# Minibinder variants against ribosomal protein uL24

The target was large ribosomal subunit protein uL24 from the Parcubacteria group.

Target sequence: MARMKLKLKKGDFVKVVSGKDKGKQAKILRTIPDSGKVVLEGLFLVKKIKRPKKAGEKAEIMNVSMPVFASKLMLICSSCGKASRSGYSLTDKEKTRVCRRCGNKI

Starting binder sequence: GEEEEKRFIREMFREAAAEFRRAARLFSSEELRELAEEVLEAGERILERRGYEAGEAYYEERQDKYADILERIIAQ

This is the structural model for those sequences.
């Protein structure tokens, strides 16, 4: 699969704009650039079986956050707390990601 | 676009089927084995005929059914 460019980074806060958990917010735990997906903390949960270590132990069910396309998400600015599109500001030939609502660095 | 969303949904079907099969093997469950086959066959049919939103809704419903079956098996 072709690697995709992601605007989102590990640790970003995002709002889900479509699909399951629409309207909810979460932090990005990790990104998967090869497919353009991210994994969110506590959202898009599915059940997975955890194999018992020993014969005779009961299997356990665990919740796992499934990867979702970054296109289903909108960045939340840490300064103003609102969902916004990002932009860039050039300062002394440096490019930094900024909030288009408040102008602060994200 | 829509074709990227469909590819994502197919990947979700495949991953779900793999999980359902693993649990089916662990518990020797025909019900879980059938769930795995169904999500692949019916999921692709729904995706082709009704689009990616219908496919995503079907995926979510199948995951809910998996959770119900799994909890029943574990509780025994």
């Amino acid at each position: 699969m072709a690697r995709m460019k992601l605007k989102l980074k590990k640790g970003d806060f995002v709002k889900v704009v479509s699909g399951k958990d629409k309207g909810k917010q979460a932090k990005i735990l990790r990104t998967i650039p090869d497919s353009g997906k991210v994994v969110l903390e506590g959202l898009f949960l599915v059940k997975k079986i955890k194999r018992p270590k020993k014969a005779g132990e009961k299997a356990e069910i665990m919740n796992v956050s499934m990867p979702v396309f970054a296109s289903k998400l909108m960045l939340i600015c840490s300064s103003c707390g609102k969902a916004s599109r990002s932009g860039y500001s050039l300062t002394d030939k440096e490019k930094t990601r900024v909030c288009r609502r408040c102008g602060n660095k994200i | 676009g829509e074709e990227e969303e469909k590819r994502f949904i197919r990947e979700m079907f495949r991953e779900a089927a793999a999980e359902f099969r693993r649990a089916a093997r662990l518990f020797s469950s025909e019900e879980l084995r059938e769930l795995a086959e169904e999500v692949l066959e019916a999921g692709e049919r729904i995706l082709e005929r009704r689009g990616y939103e219908a496919g995503e809704a079907y995926y979510e419903e199948r995951q809910d059914k998996y959770a119900d079956i799994l909890e029943r098996i574990i509780a025994q």

All structures and binding outcomes here were computed, not measured.

## 1. E5P and I74Q

Together, E5P and I74Q appeared to raise predicted affinity above that of the starting binder. In binder helix 1, E5 had rested against target F69, which proline only grazed. In helix 3, Q74 kept the isoleucine's packing on target I61. These contacts did not explain the gain, and neither mutation could be credited alone. This variant became the reference, the design on which further mutations were made.

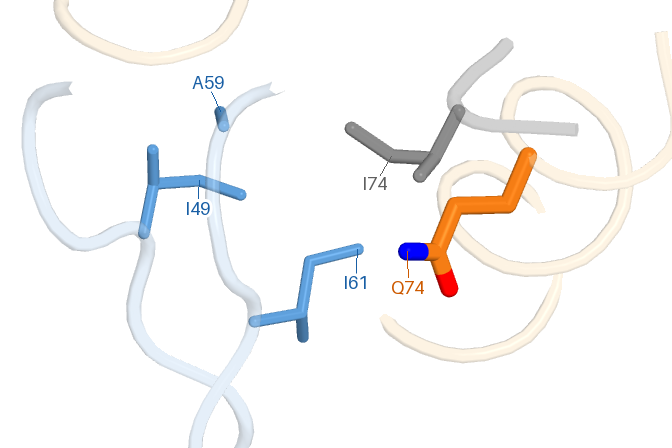
I74Q beside target I49, A59 and I61, with the old side chain gray, the new one orange and target residues blue. Throughout, dashed lines are the polar contacts of just the one model drawn; some don't hold up in repeat predictions, and the text doesn't count them.

## 2. R22E

With R22E in place, the target was predicted to be engaged about as well as by the reference. The helix 1 arginine had no consistent partner, whereas glutamate formed a salt bridge with target R51. Binder L26 also met target I49, but binder R25 came close to R51, and that repulsion may have offset the new pairing. The reference was unchanged.

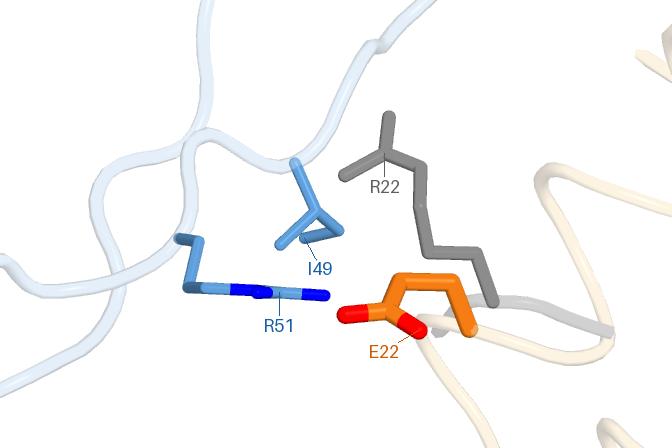
R22E near target I49 and R51.

## 3. E19D

Variant E19D came out roughly level in predicted affinity and was not kept. In helix 1, E19 had packed against target K48 and hydrogen-bonded to the backbone of target I49. The shorter aspartate kept the packing but traded that bond for a salt bridge with K48, while binder F27 gained contact with target I61. The exchange seemed an even one.

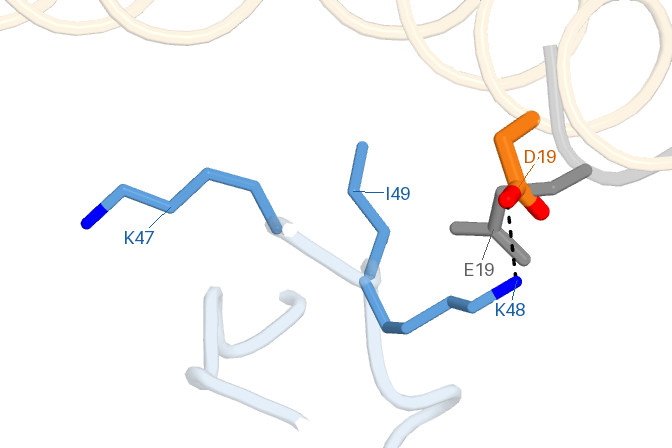
E19D alongside target K47, K48 and I49.

## 4. E56M

With E56M, the binder was expected to bind less tightly. The helix 3 glutamate had lain against target K72 and formed a salt bridge with it. Uncharged methionine settled on target M66 instead, and the binder shifted. Binder M12 also reached M66 and binder E53 took over the K72 pairing, but these apparently could not replace an acid at position 56. The mutation was dropped.

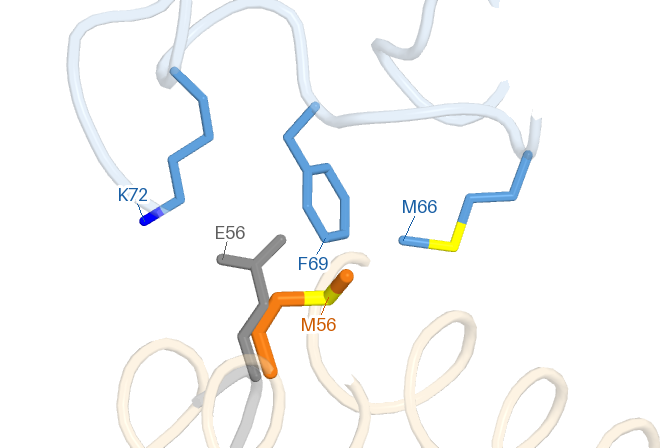
E56M with target M66, F69 and K72.

## 5. E56H and L70I

The pairing of E56H and L70I, both in helix 3, seemed to lower predicted affinity. Histidine gave up target K72 for target K20, while I70 kept target I49 and I61 but lost the leucine's contact with K47. The binder moved: its F8 left target S35 for F44, M66 and V68, and its Y59 and Q63 lost target M66 and V46, respectively. Losing the acid again was a plausible cause, though L70I may have contributed. Neither was kept.

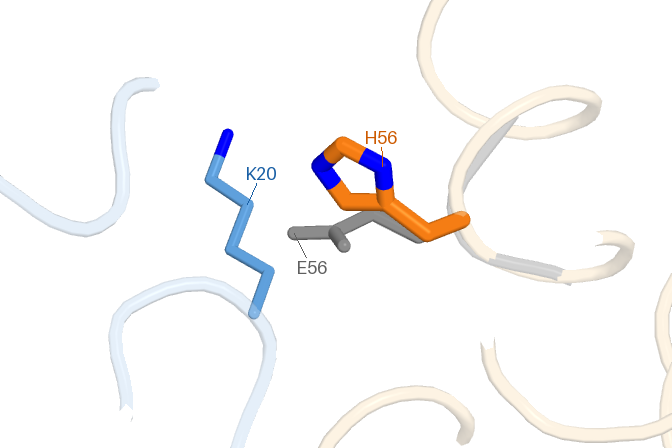
E56H near target K20, with the old binder laid onto the new pose.

## 6. F8I and F27Y

With F8I and F27Y in place, modelled engagement was far worse than for the reference. In helix 1, F8 had packed against target S35 and F69, and F27 against target I49 and A59. The variant could not be placed reliably, so its contacts were unknown. Either the branched isoleucine or a hydroxyl added at a nonpolar contact could have been responsible. Both were discarded.

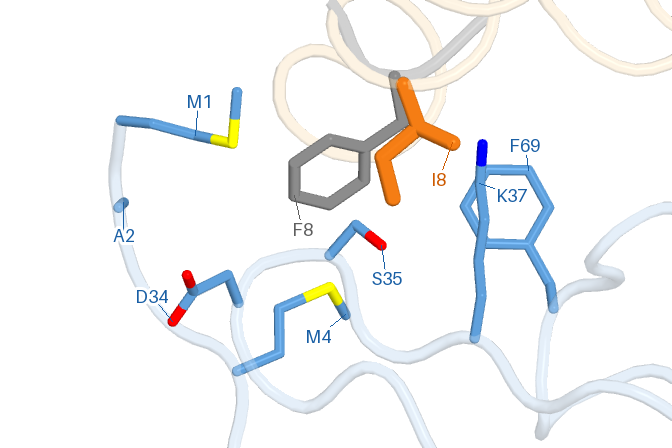
F8I near target S35, K37 and F69, with the variant laid onto the earlier design's pose.

## 7. R22I and Y59K

The variant combining R22I and Y59K showed a large loss of predicted affinity and was set aside. Position 22 went from having no regular partner to brushing target I49 and R51. In helix 3, Y59 had packed on target M66, which lysine scarcely reached. Adding positive charge against a lysine-rich target may have hurt, but the two mutations were not separated.

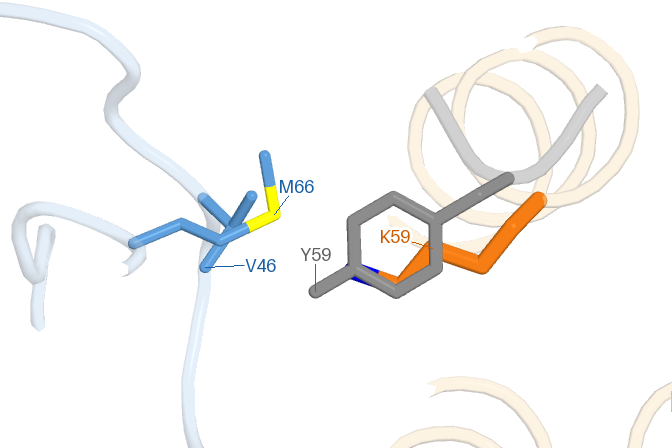
Y59K near target V46 and M66.

## 8. F8I and L70N

With F8I and L70N, the binder was expected to bind far less tightly, and no dependable placement emerged. Besides replacing the ring that met target S35 and F69, this put a small polar group where leucine had packed on target K47, I49 and I61. F8I had now appeared in two large losses, which made it suspect without isolating it. The reference stood.

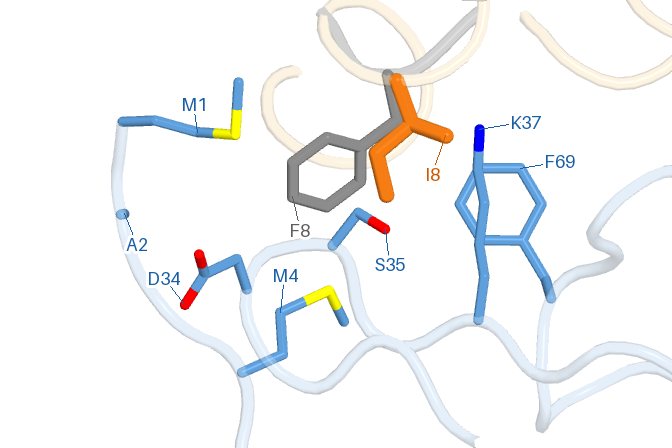
F8I beside target S35, K37 and F69, with this variant overlaid on the earlier design's pose.

## 9. E11N

E11N appeared to leave predicted affinity about where it was. Neither glutamate nor asparagine at this helix 1 position made lasting contact with the target, which probably explained why removing the charge mattered so little. It was not carried forward.

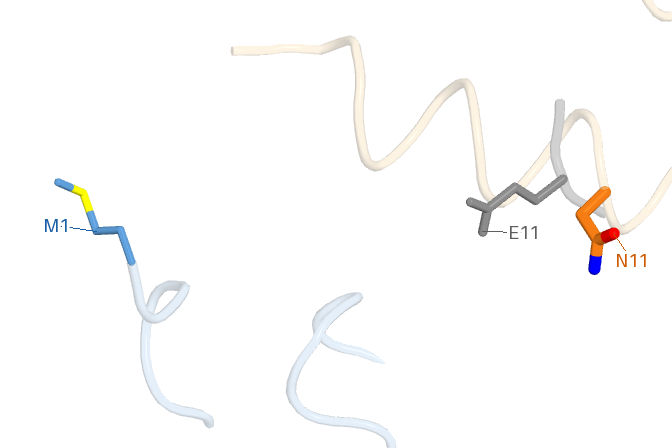
E11N near target M1.

## 10. E56D

With E56D in place, the target was predicted to be engaged better than by the reference. Glutamate had paired with target K72 alone, whereas aspartate bridged both K37 and K72 and packed on target F69. Binder F8 also gained target I32. Unlike methionine or histidine, aspartate preserved the negative charge, and its shorter reach seemed to suit this site. This variant became the reference.

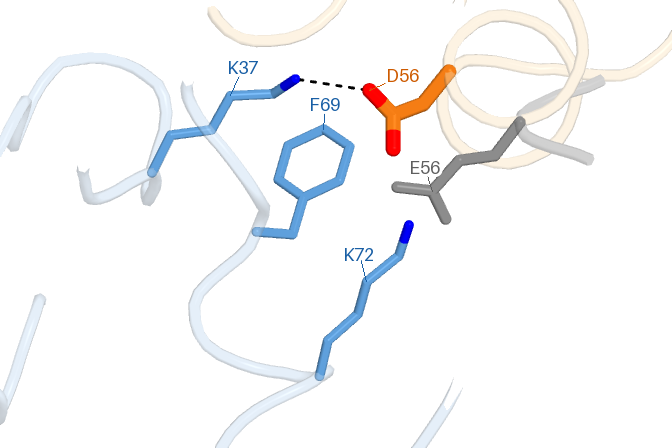
E56D among target K37, F69 and K72.

## 11. L40F

Variant L40F lost predicted affinity and was not kept. Position 40 lay in binder helix 2, and neither residue there held a contact with the target. The interface offered no explanation, although a bulkier ring might have disturbed packing between the binder's own helices.

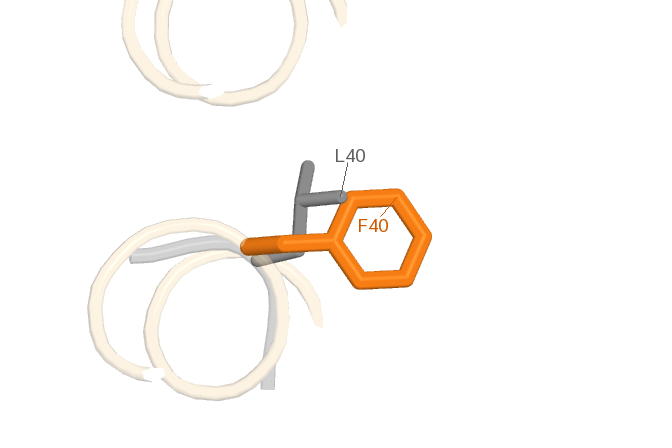
L40F, with the old binder laid onto the new pose and no target residue close enough to draw.

## 12. F8Q

With F8Q, the binder was expected to bind more tightly. Phenylalanine had been packing against target I32, S35, K37 and P67. Glutamine packed on S35 and F69 and hydrogen-bonded to both K37 and the S35 backbone, suggesting that this partly polar patch rewarded an amide, with bonds that neither phenylalanine nor isoleucine could offer. Binder E60 gained target F44, while binder Y52 lost F69 and D56 lost its bridge to K37. This variant became the reference.

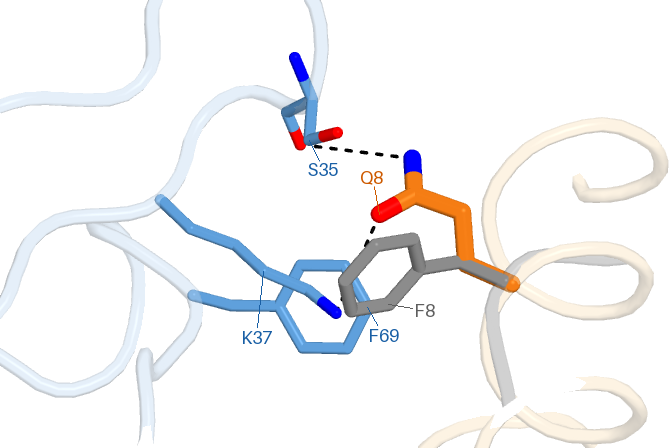
F8Q with target S35, K37 and F69, the old binder laid onto the new pose.

## 13. M12E

M12E appeared to lower predicted affinity sharply. The helix 1 methionine had only skimmed target K37, and glutamate lay against target F69 without forming a salt bridge. Binder Q8 lost its S35 packing and K37 hydrogen bond, and binder E60 exchanged target F44 for G19. An unpaired charge against an aromatic ring may have unsettled the region. The mutation was dropped.

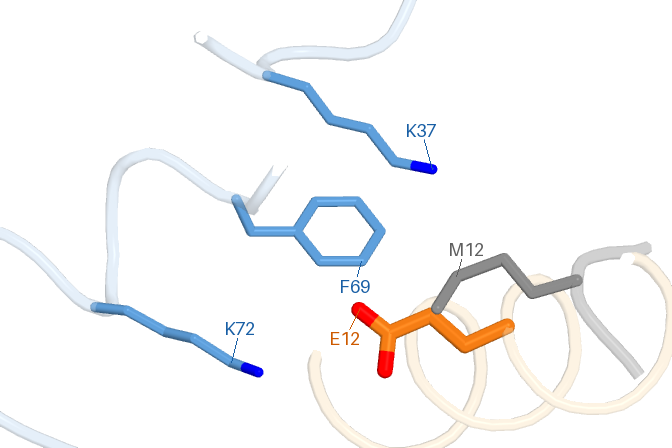
M12E near target K37, F69 and K72.

## 14. Y59Q

With Y59Q in place, modelled engagement roughly matched the reference, which was retained. Tyrosine had by now only marginal contact with target M66. Glutamine packed against it, as did binder M12, while binder Q8 lost its hydrogen bond to target K37. Position 59 therefore did not seem to need an aromatic ring in this design.

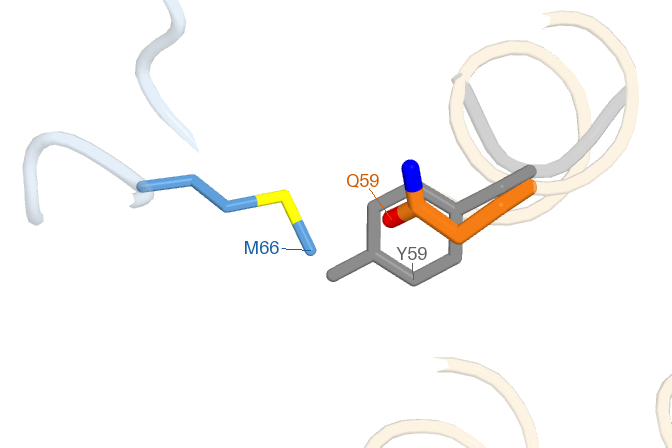
Y59Q beside target M66.

## 15. Q74N

Variant Q74N gave about the same predicted affinity and was not adopted. The shorter amide still rested on target I61, and binder L26 gained contact with target P52. This end of helix 3 seemed tolerant of a small change in side-chain length.

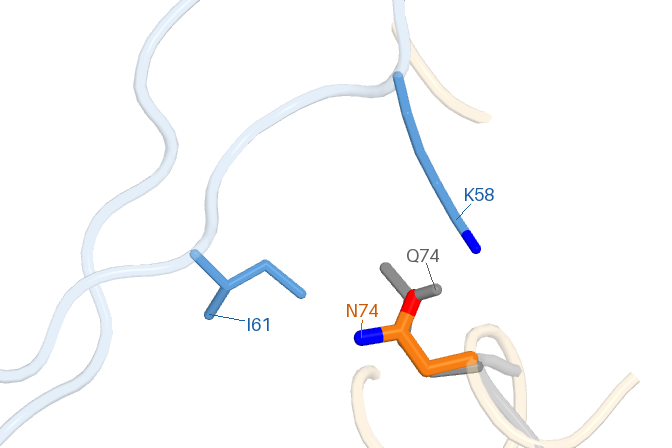
Q74N near target K58 and I61.

## 16. Y66D

With Y66D, the binder was expected to bind much less tightly and could not be positioned with confidence. The helix 3 tyrosine had packed against target K47. Aspartate offered a complementary charge but little surface, suggesting that a broad ring against the lysine's hydrocarbon stem mattered more. The reference stood.

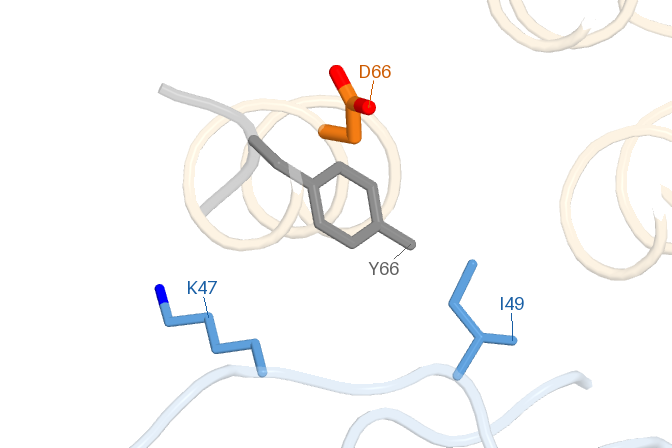
Y66D near target K47 and I49.

## 17. E19Y

E19Y seemed to cause a steep fall in predicted affinity. Tyrosine still packed on target K48 but lost the bond to the I49 backbone and, unlike aspartate, supplied no salt bridge in exchange. Binder Y66 gained a hydrogen bond to the target K47 backbone, yet Q8 lost both its hydrogen bonds and E60 left target F44. The bulky ring may have disturbed the wider interface, and it was not kept.

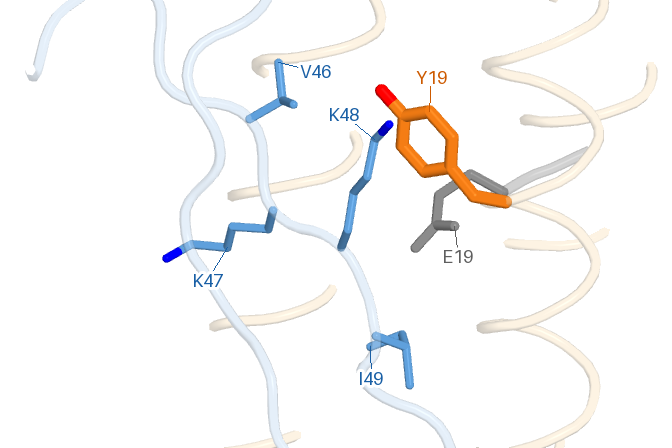
E19Y alongside target V46, K47, K48 and I49.

## 18. E19P and E60Y

With E19P and E60Y in place, predicted engagement was far worse than for the reference. Proline, which tends to disrupt helices, lost target K48 and I49. In helix 3, Y60 kept the glutamate's packing on target K20 and F44 but lost its K20 backbone hydrogen bond and K72 salt bridge. The binder shifted, and its L26 reached target I49 while Q8 let go of S35 and K37. Either mutation could have done the damage, and neither was kept.

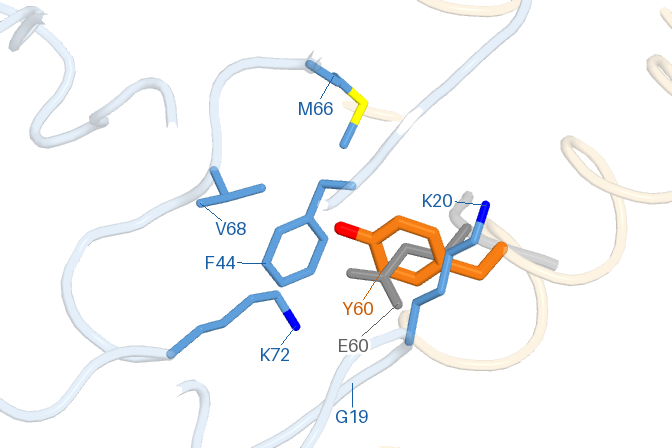
E60Y near target K20, F44 and K72.

## What the predictions favored

The best design was variant 12, carrying E5P, F8Q, E56D and I74Q. It was predicted to bind far better than the starting binder, with a confidently modelled interface.

Final binder sequence: GEEEPKRQIREMFREAAAEFRRAARLFSSEELRELAEEVLEAGERILERRGYEAGDAYYEERQDKYADILERIQAQ

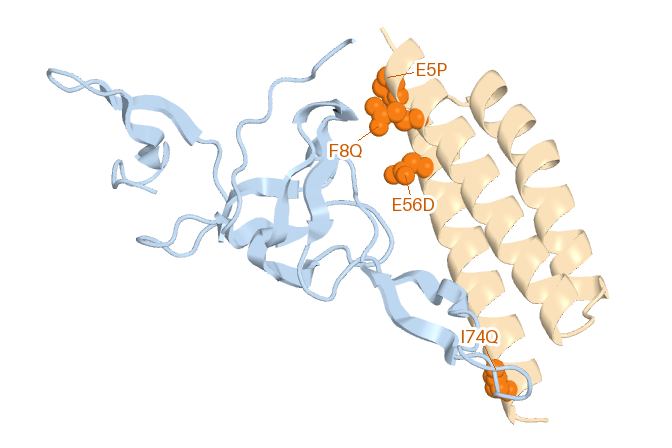
The final complex, with the target pale blue, the binder pale orange and side chains that differ from the start as orange spheres.

The predictions favored a binder that met the target's lysines with well-placed acids and covered the nonpolar surface between them. Binder helix 3 presented D56 and E60 to target K72, and D64 to K20, although D64 was never varied. Position 56 did best with a short acid. In helix 1, position 8 favored an amide able to bond to target S35 and K37, and position 19 accepted either acid beside target K48.

Packing supplied the rest. Binder Y66, A67 and L70 covered target K47, with the ring at 66 the best supported by a single mutation. Binder A23 and F27 met target I49, I9 met F69, L26 met A59, Q63 met V46, and L70 and Q74 met I61. Positions 11, 22, 59 and 74 tolerated the polar substitutions tested singly.

The predictions argued against removing the acid at 56, placing an acid at 12 or 66, and putting a bulky ring at 19 or 40. F8I, F27Y, L70I, L70N, R22I, Y59K, E19P and E60Y appeared only in unfavorable pairs, so each remained suspect without being individually responsible. Despite the target's positive charge, extra acids brought no predicted gain, and they were costly where they replaced nonpolar or aromatic side chains at the interface.